Designing an antibody Fv against a UPF0033 domain protein

An isoleucine in a target loop sits at the centre of this site, ringed by the starting antibody's heavy chain. The target is a UPF0033 domain-containing protein from Pseudomonadota. All structures and binding outcomes here are computed, not measured.

Target: MSDNEQDISVIGSSCPVPLIKLSQAVAEMAQGETLTITGDDPIFEVGVRDFCEANGHEILDVKVHAGGRIEIHIKV

Starting Fv: VH: EVQLQQPGPVLVKPGASVRMSCKASGYTFTYYAMNWVKQSHGKSLEWIGIIGSRSGVTKYNQKFKGKATLTVDTSSSTAYMELNSLTSEDSAVYYCTRAKFGYRFSILMDYWGQGTSVTVSS VL: DVVLTQTPLSLPVNIGDQASISCKSTKSLVALGGIINLDWYLQKPGQSPQLLIYLVSVRASGVPDRFSGSGSGTDFTLKISRVEAEDLGVYYCFQNSGERTFGSGTKLEIK

Predicted structure:
Amino acid sequence: MSDNEQDISVIGSSCPVPLIKLSQAVAEMAQGETLTITGDDPIFEVGVRDFCEANGHEILDVKVHAGGRIEIHIKV
Amino acid sequence: EVQLQQPGPVLVKPGASVRMSCKASGYTFTYYAMNWVKQSHGKSLEWIGIIGSRSGVTKYNQKFKGKATLTVDTSSSTAYMELNSLTSEDSAVYYCTRAKFGYRFSILMDYWGQGTSVTVSS
Amino acid sequence: DVVLTQTPLSLPVNIGDQASISCKSTKSLVALGGIINLDWYLQKPGQSPQLLIYLVSVRASGVPDRFSGSGSGTDFTLKISRVEAEDLGVYYCFQNSGERTFGSGTKLEIK
């Protein structure tokens, strides 16, 4: 039985909405589970990095896509 | 130490364009975003817009759409703002300021450049 | 549009006085999750603005405890319990409800 892997898109959403959604998703996850969140708000990556540091989550990877979309892979 | 370096005063003619820089040092440029703020007559402050340093994605105050263009050069850790079609209304001090999240998803302007004074003269 | 109106525009004080600055918003600043992104900045003469208070009442790092913020909804107040010479300058409230706007400014100056 694999852990849930979540893939959350917040493209088109302005902060803080992406971070609220990330927080809600993480609240239902066990430690060691992973998720991917993708956004394009100008302060999106800043927010995800700050959230992860404040809550002890690890950023595993950051991918930059066309159109300014940033995909971040997180271990809770 | 975090620093945002902006050029000194510029004098420009109406109808021209000006492009000003904001050179960042003392932090990982691509991890943050950059705001730009206009200060008219040394007191009135207006938020112009924000740009993601990695993505280059922008969001503008509606008042400044078509007037201001924000860009970044990640290789030089520099943010830029261009103002077009200058009029006397554009004479102001223009600040760059780093965007940071604070407690509980608050969005702060924690470090400011010294400002670039733009004077549009006929 | 969200407009922030500060009163007074000019606040003459003596050193040691208490000072109180009002910031009123045309719309409620309560966002998702009950968060109020209302900040205070000080611009000392000849300087760039500096952050004093965020989230209505949280002092930024290094800001003396004589500065306090309060308020809710549309009405916000910055108080300085005992004004010092280094506190002189122009105070701005700032809000980020998606739209980002500064208040009109309040100049704190010596009588």

Numbering is sequential along each chain, and each candidate is compared with the parent, the best design so far.

What does light-chain A31->L do to target engagement, given that this CDR-L1 alanine makes no steady contact? Stronger engagement is predicted, and the edit is kept. Leucine reaches target P16, probably adding hydrophobic burial. Heavy-chain I107 also meets P16 and light-chain I35 meets target I20, although heavy-chain K59 loses its salt bridge to target D41.

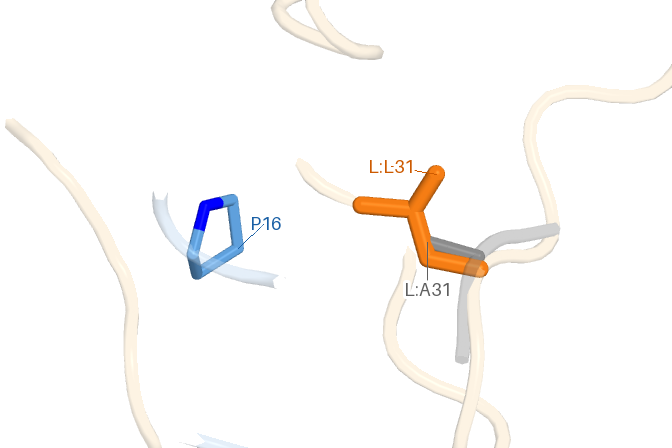
Light-chain A31->L beside target P16, with the old side chain gray, the new one orange and target residues blue. In every panel, a dashed line is a polar contact in that particular model; the description keeps to bonds found in a majority of the models.

Assume light-chain L32->F replaces the neighbouring leucine, which rests on target I20 and K21. Is binding predicted to drop? Yes, so the parent stays. The ring touches I20 and Q24 but leaves K21, perhaps fitting this helix less snugly.

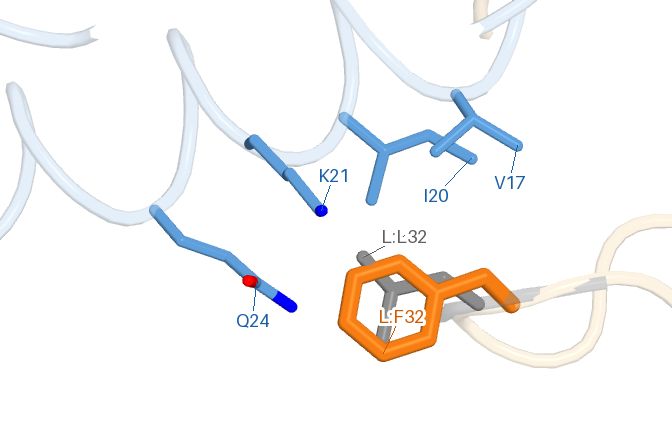
Light-chain L32->F with target V17, I20, K21 and Q24.

Is complex formation favoured or disfavoured by heavy-chain Y31->I and I50->H? The CDR-H1 tyrosine grazes target V46, and the CDR-H2 isoleucine lies against target P42. The model strongly disfavours the pair, which is dropped. The new isoleucine still grazes V46, while histidine contacts target P42 and I43. A polar ring may be costly on that nonpolar patch, but neither edit is tested alone.

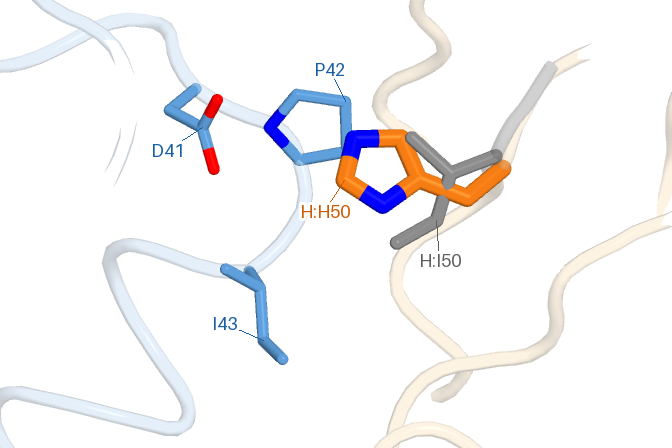
Heavy-chain I50->H with target D41, P42 and I43.

How does engagement respond to light-chain L31->S and L32->I, where the first leucine covers target P16 and the second I20 and K21? It is predicted to weaken, so both leucines stay. Neither replacement holds a steady contact, and heavy-chain I107 and light-chain I35 lose target P16 and I20, respectively. The loop apparently needs nonpolar side chains of suitable reach and shape.

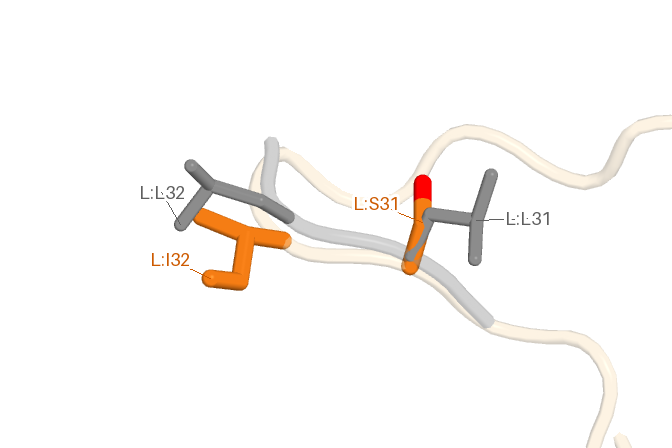
Light-chain L31->S and L32->I, with no target residue near enough to draw.

Suppose heavy-chain F101->V and light-chain N37->P arrive together. The CDR-H3 phenylalanine spans target C15, L19, I43, V46 and G47, while the CDR-L1 asparagine brushes P16. Is binding predicted to drop? No, it is predicted to rise, and both edits carry forward. Valine retains only L19 and I43, and proline makes no steady contact. However, light-chain L31 gains target V17 and light-chain N96 hydrogen-bonds to the target C15 backbone, while heavy-chain I107 loses P16. The loops may settle differently, through either edit or both.

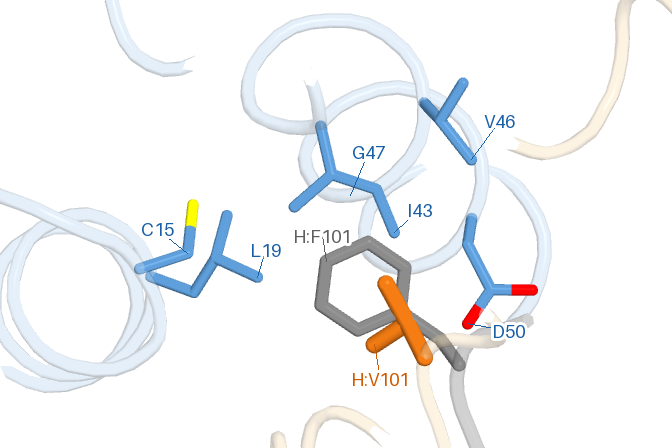
Heavy-chain F101->V with target C15, L19, I43, V46, G47 and D50.

Do heavy-chain S55->N and V57->I favour or disfavour the complex? In CDR-H2, the serine skims target P42, E45 and I70, and the valine sits on P42 and G68. The modelled complex is favoured, and both edits are kept. Asparagine remains peripheral, while isoleucine adds target I70 to the valine's contacts. That extra packing is a plausible cause, though not an isolated one.

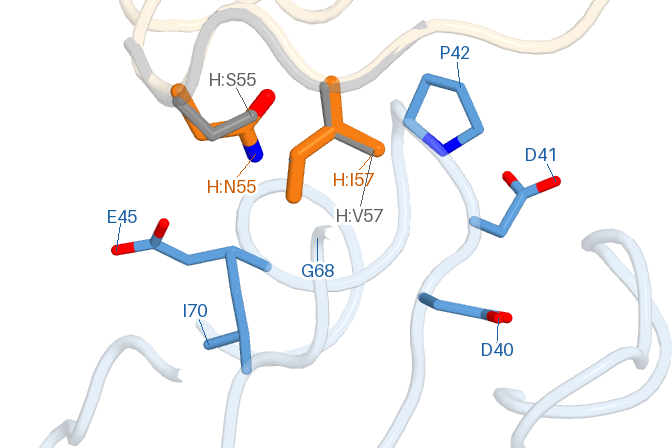
Heavy-chain S55->N and V57->I with target P42, E45, G68 and I70.

What follows for engagement from heavy-chain N55->S and V101->F, when the asparagine skims target P42, E45 and I70 and the valine touches L19 and I43? Weaker engagement is predicted, and the parent stands. Serine only brushes P42, phenylalanine regains its broad footprint, and heavy-chain I107 recovers target P16. The contacts do not explain the loss: a wider footprint need not be a better one.

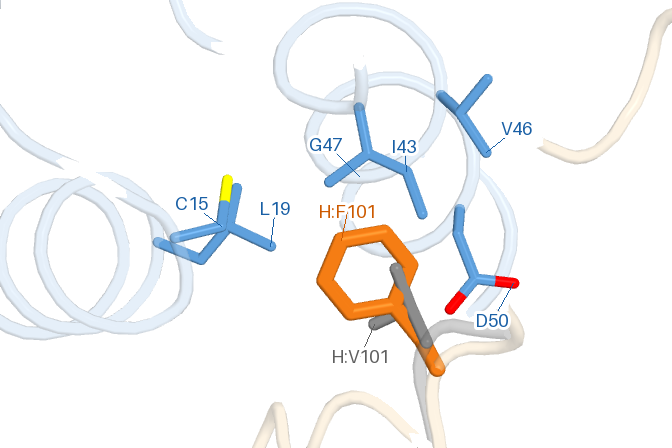
Heavy-chain V101->F with target C15, L19, I43, V46, G47 and D50.

Assume heavy-chain K59->R and light-chain L32->F are introduced. The CDR-H2 lysine hydrogen-bonds to target S14 and leans on P42, and the leucine now touches target I20, K21 and Q24. Is binding predicted to drop? No, it is predicted to stay level, and neither edit is kept. Both replacements preserve those contacts, and arginine adds salt bridges to target D40 and D41. Solvent may blunt these, or the phenylalanine may offset a gain.

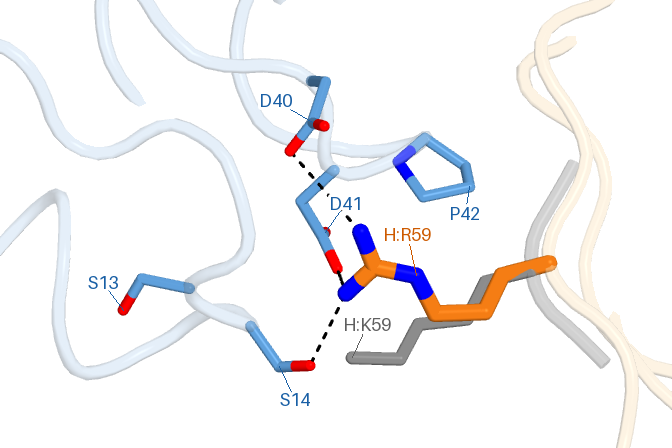
Heavy-chain K59->R with target S13, S14, D40, D41 and P42.

Is complex formation favoured or disfavoured by heavy-chain G52->D, at a CDR-H2 glycine that scarcely reaches target P42? Neither, by prediction, so glycine stays. Aspartate lies near the like-charged target E45. Heavy-chain R54 and F105 gain target R49 and P16, respectively, while light-chain L31 loses V17, so gains and penalties may cancel.

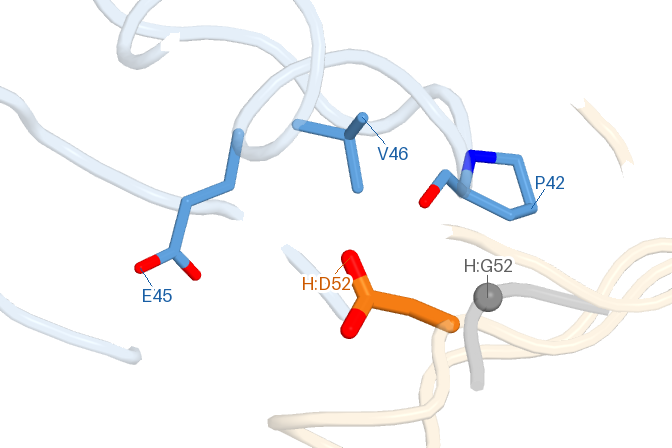
Heavy-chain G52->D with target P42, E45 and V46.

What does heavy-chain Y31->W mean for engagement, where tyrosine only grazes target V46? Essentially no change is predicted, and the parent remains. Tryptophan also just grazes V46, suggesting that a larger ring finds nothing more to cover.

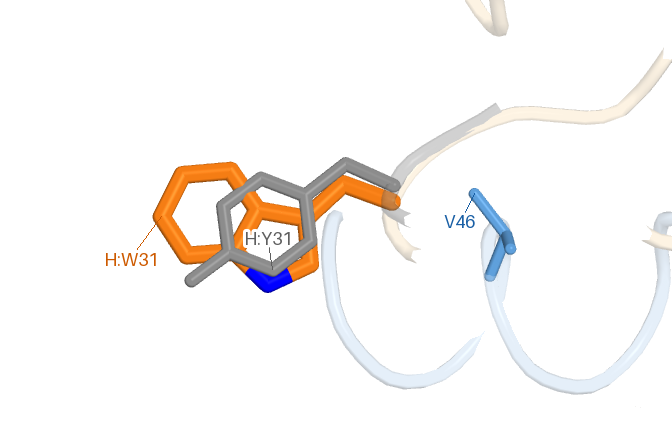
Heavy-chain Y31->W with target V46.

If heavy-chain Y31->R replaces that same tyrosine beside target V46, is binding predicted to drop? No, it is predicted to rise, and this candidate becomes the parent. Arginine forms salt bridges with target D50 and E53, and heavy-chain I107 regains target P16. A long, positive side chain appears to suit this acidic helix face, which the aromatic rings leave unpaired.

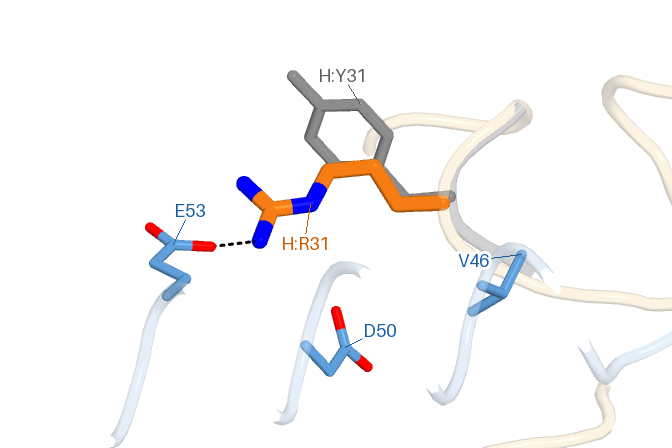
Heavy-chain Y31->R with target V46, D50 and E53.

Do heavy-chain I51->H and light-chain L32->S favour or disfavour the complex? The CDR-H2 isoleucine hardly meets target P42, whereas the leucine covers target I20, K21 and Q24. The prediction strongly disfavours this candidate, which is discarded. Histidine stays marginal, and serine merely brushes I20 and Q24. Heavy-chain R31 loses its bridge to target E53, and heavy-chain V101 loses L19. Lost hydrophobic cover and a disturbed heavy chain could both contribute.

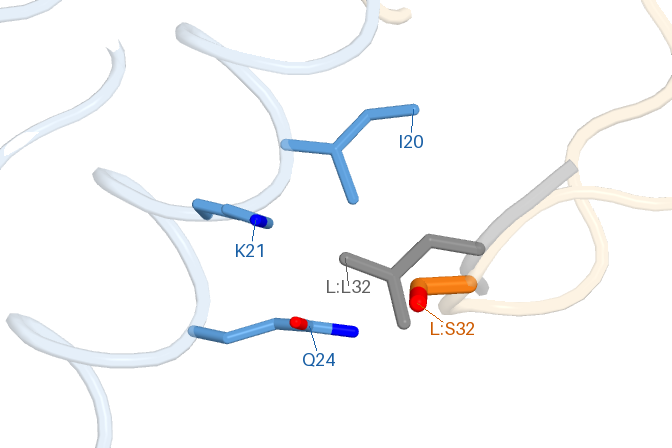
Light-chain L32->S with target I20, K21 and Q24.

How does engagement change with heavy-chain I51->W alone, again at the fringe of target P42? It is predicted to be far weaker, so isoleucine stays. Tryptophan hardly meets P42 either. Heavy-chain R54 gains target E45, but heavy-chain A33 and V101 both lose target I43. The bulky ring probably displaces the loops around that central residue.

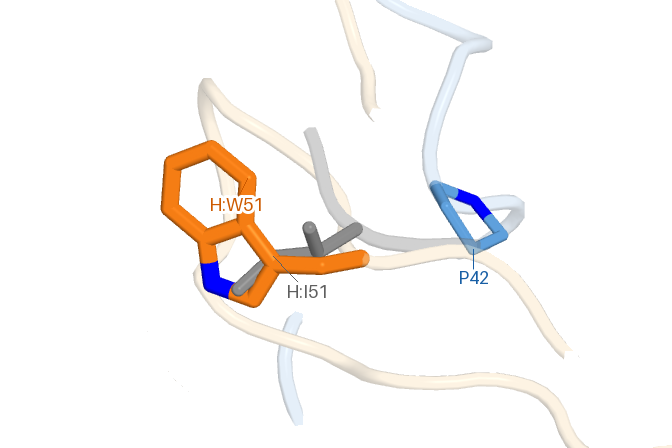
Heavy-chain I51->W with target P42.

Assume heavy-chain R31->Y and G52->V replace the arginine bridging target D50 and E53 and the glycine near P42. Is binding predicted to drop? Yes, steeply, and the parent stands. Tyrosine only grazes target V46, while valine presses on P42. Heavy-chain R54 gains target R49 and heavy-chain N55 hydrogen-bonds to target E45, but heavy-chain I57, V101 and I107 lose target G68, I43 and P16, respectively. Crowding by valine may compound the loss of the salt bridges.

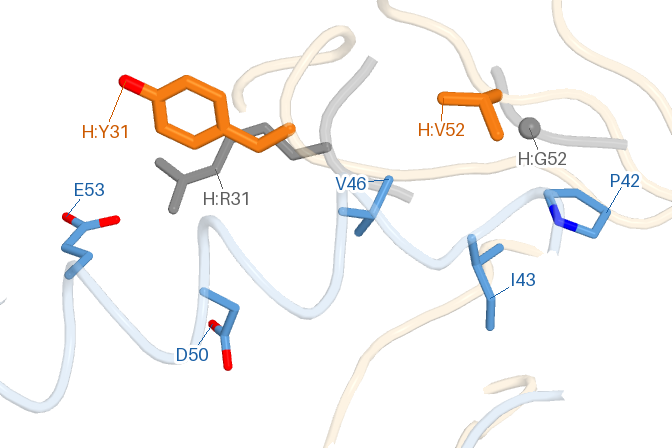
Heavy-chain R31->Y and G52->V with target P42, I43, V46, D50 and E53.

Is complex formation favoured or disfavoured by light-chain L31->F, where leucine covers target P16 and V17? It is disfavoured in the model, so leucine stays. Phenylalanine touches the same residues, but heavy-chain F105 replaces heavy-chain I107 on target P16, and light-chain L32 loses target Q24. The ring seems to unsettle its neighbours.

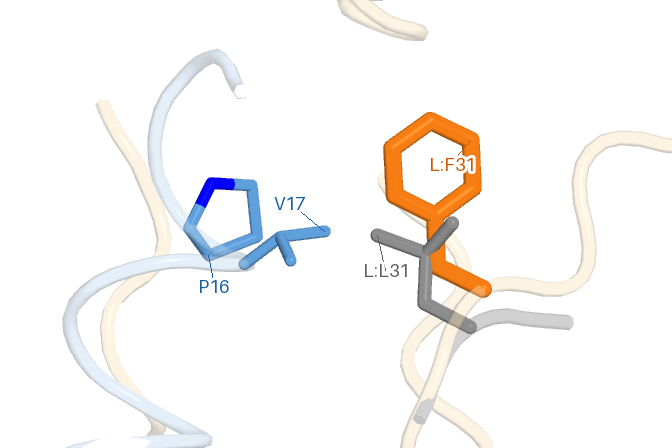
Light-chain L31->F with target P16 and V17.

What does light-chain G98->A do to engagement, at a CDR-L3 glycine that brushes target S14? No real change is predicted, and the edit is not kept. Alanine makes no steady contact, so its methyl group presumably adds little.

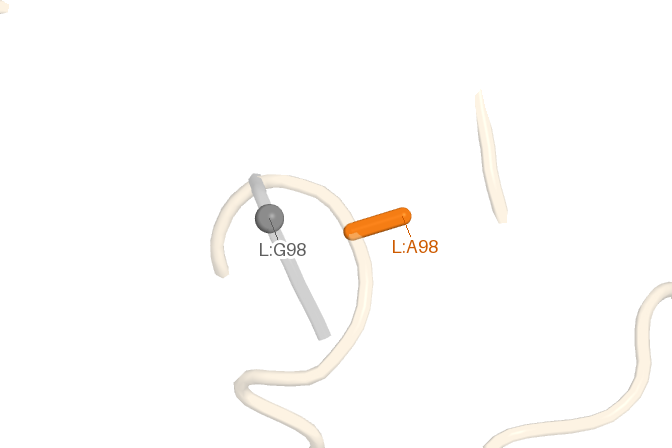
Light-chain G98->A, with no target residue near enough to draw.

The best design, predicted to bind far better than the start, carries heavy-chain Y31->R, S55->N, V57->I and F101->V with light-chain A31->L and N37->P.

Final Fv: VH: EVQLQQPGPVLVKPGASVRMSCKASGYTFTRYAMNWVKQSHGKSLEWIGIIGSRNGITKYNQKFKGKATLTVDTSSSTAYMELNSLTSEDSAVYYCTRAKVGYRFSILMDYWGQGTSVTVSS VL: DVVLTQTPLSLPVNIGDQASISCKSTKSLVLLGGIIPLDWYLQKPGQSPQLLIYLVSVRASGVPDRFSGSGSGTDFTLKISRVEAEDLGVYYCFQNSGERTFGSGTKLEIK

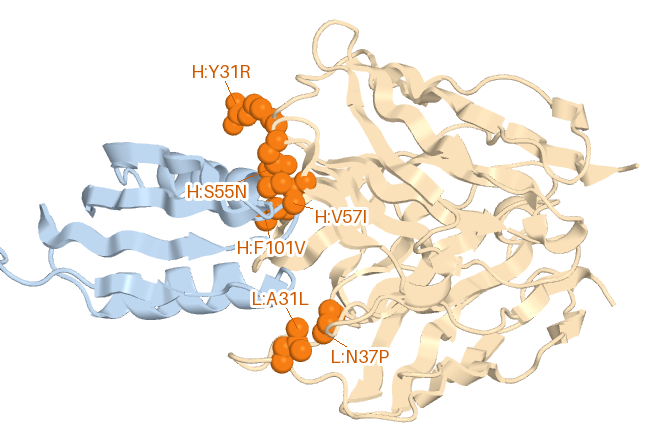
The final complex, with the target pale blue, the binder pale orange and changed side chains as orange spheres.

The predictions favour a nonpolar centre with polar partners at its edges. Heavy-chain A33, I50, I57, V101 and I107 supply aliphatic cover around target P42 and I43, while heavy-chain F105 lays a ring against target L19, I20, S23 and F51. Leucines at light-chain 31 and 32, helped by light-chain I35, suit the target helix from P16 to Q24. At the edges, the model favours arginine at heavy-chain 31 opposite target D50 and E53, and it retains hydrogen bonds from heavy-chain K59 to target S14 and from light-chain N96 to the target C15 backbone.

The predictions argue against phenylalanine at light-chain 31 or 32 and tryptophan at heavy-chain 51. Paired edits also cast doubt, less directly, on serine in place of either leucine, histidine at heavy-chain 50 or 51, valine at heavy-chain 52 and phenylalanine at heavy-chain 101.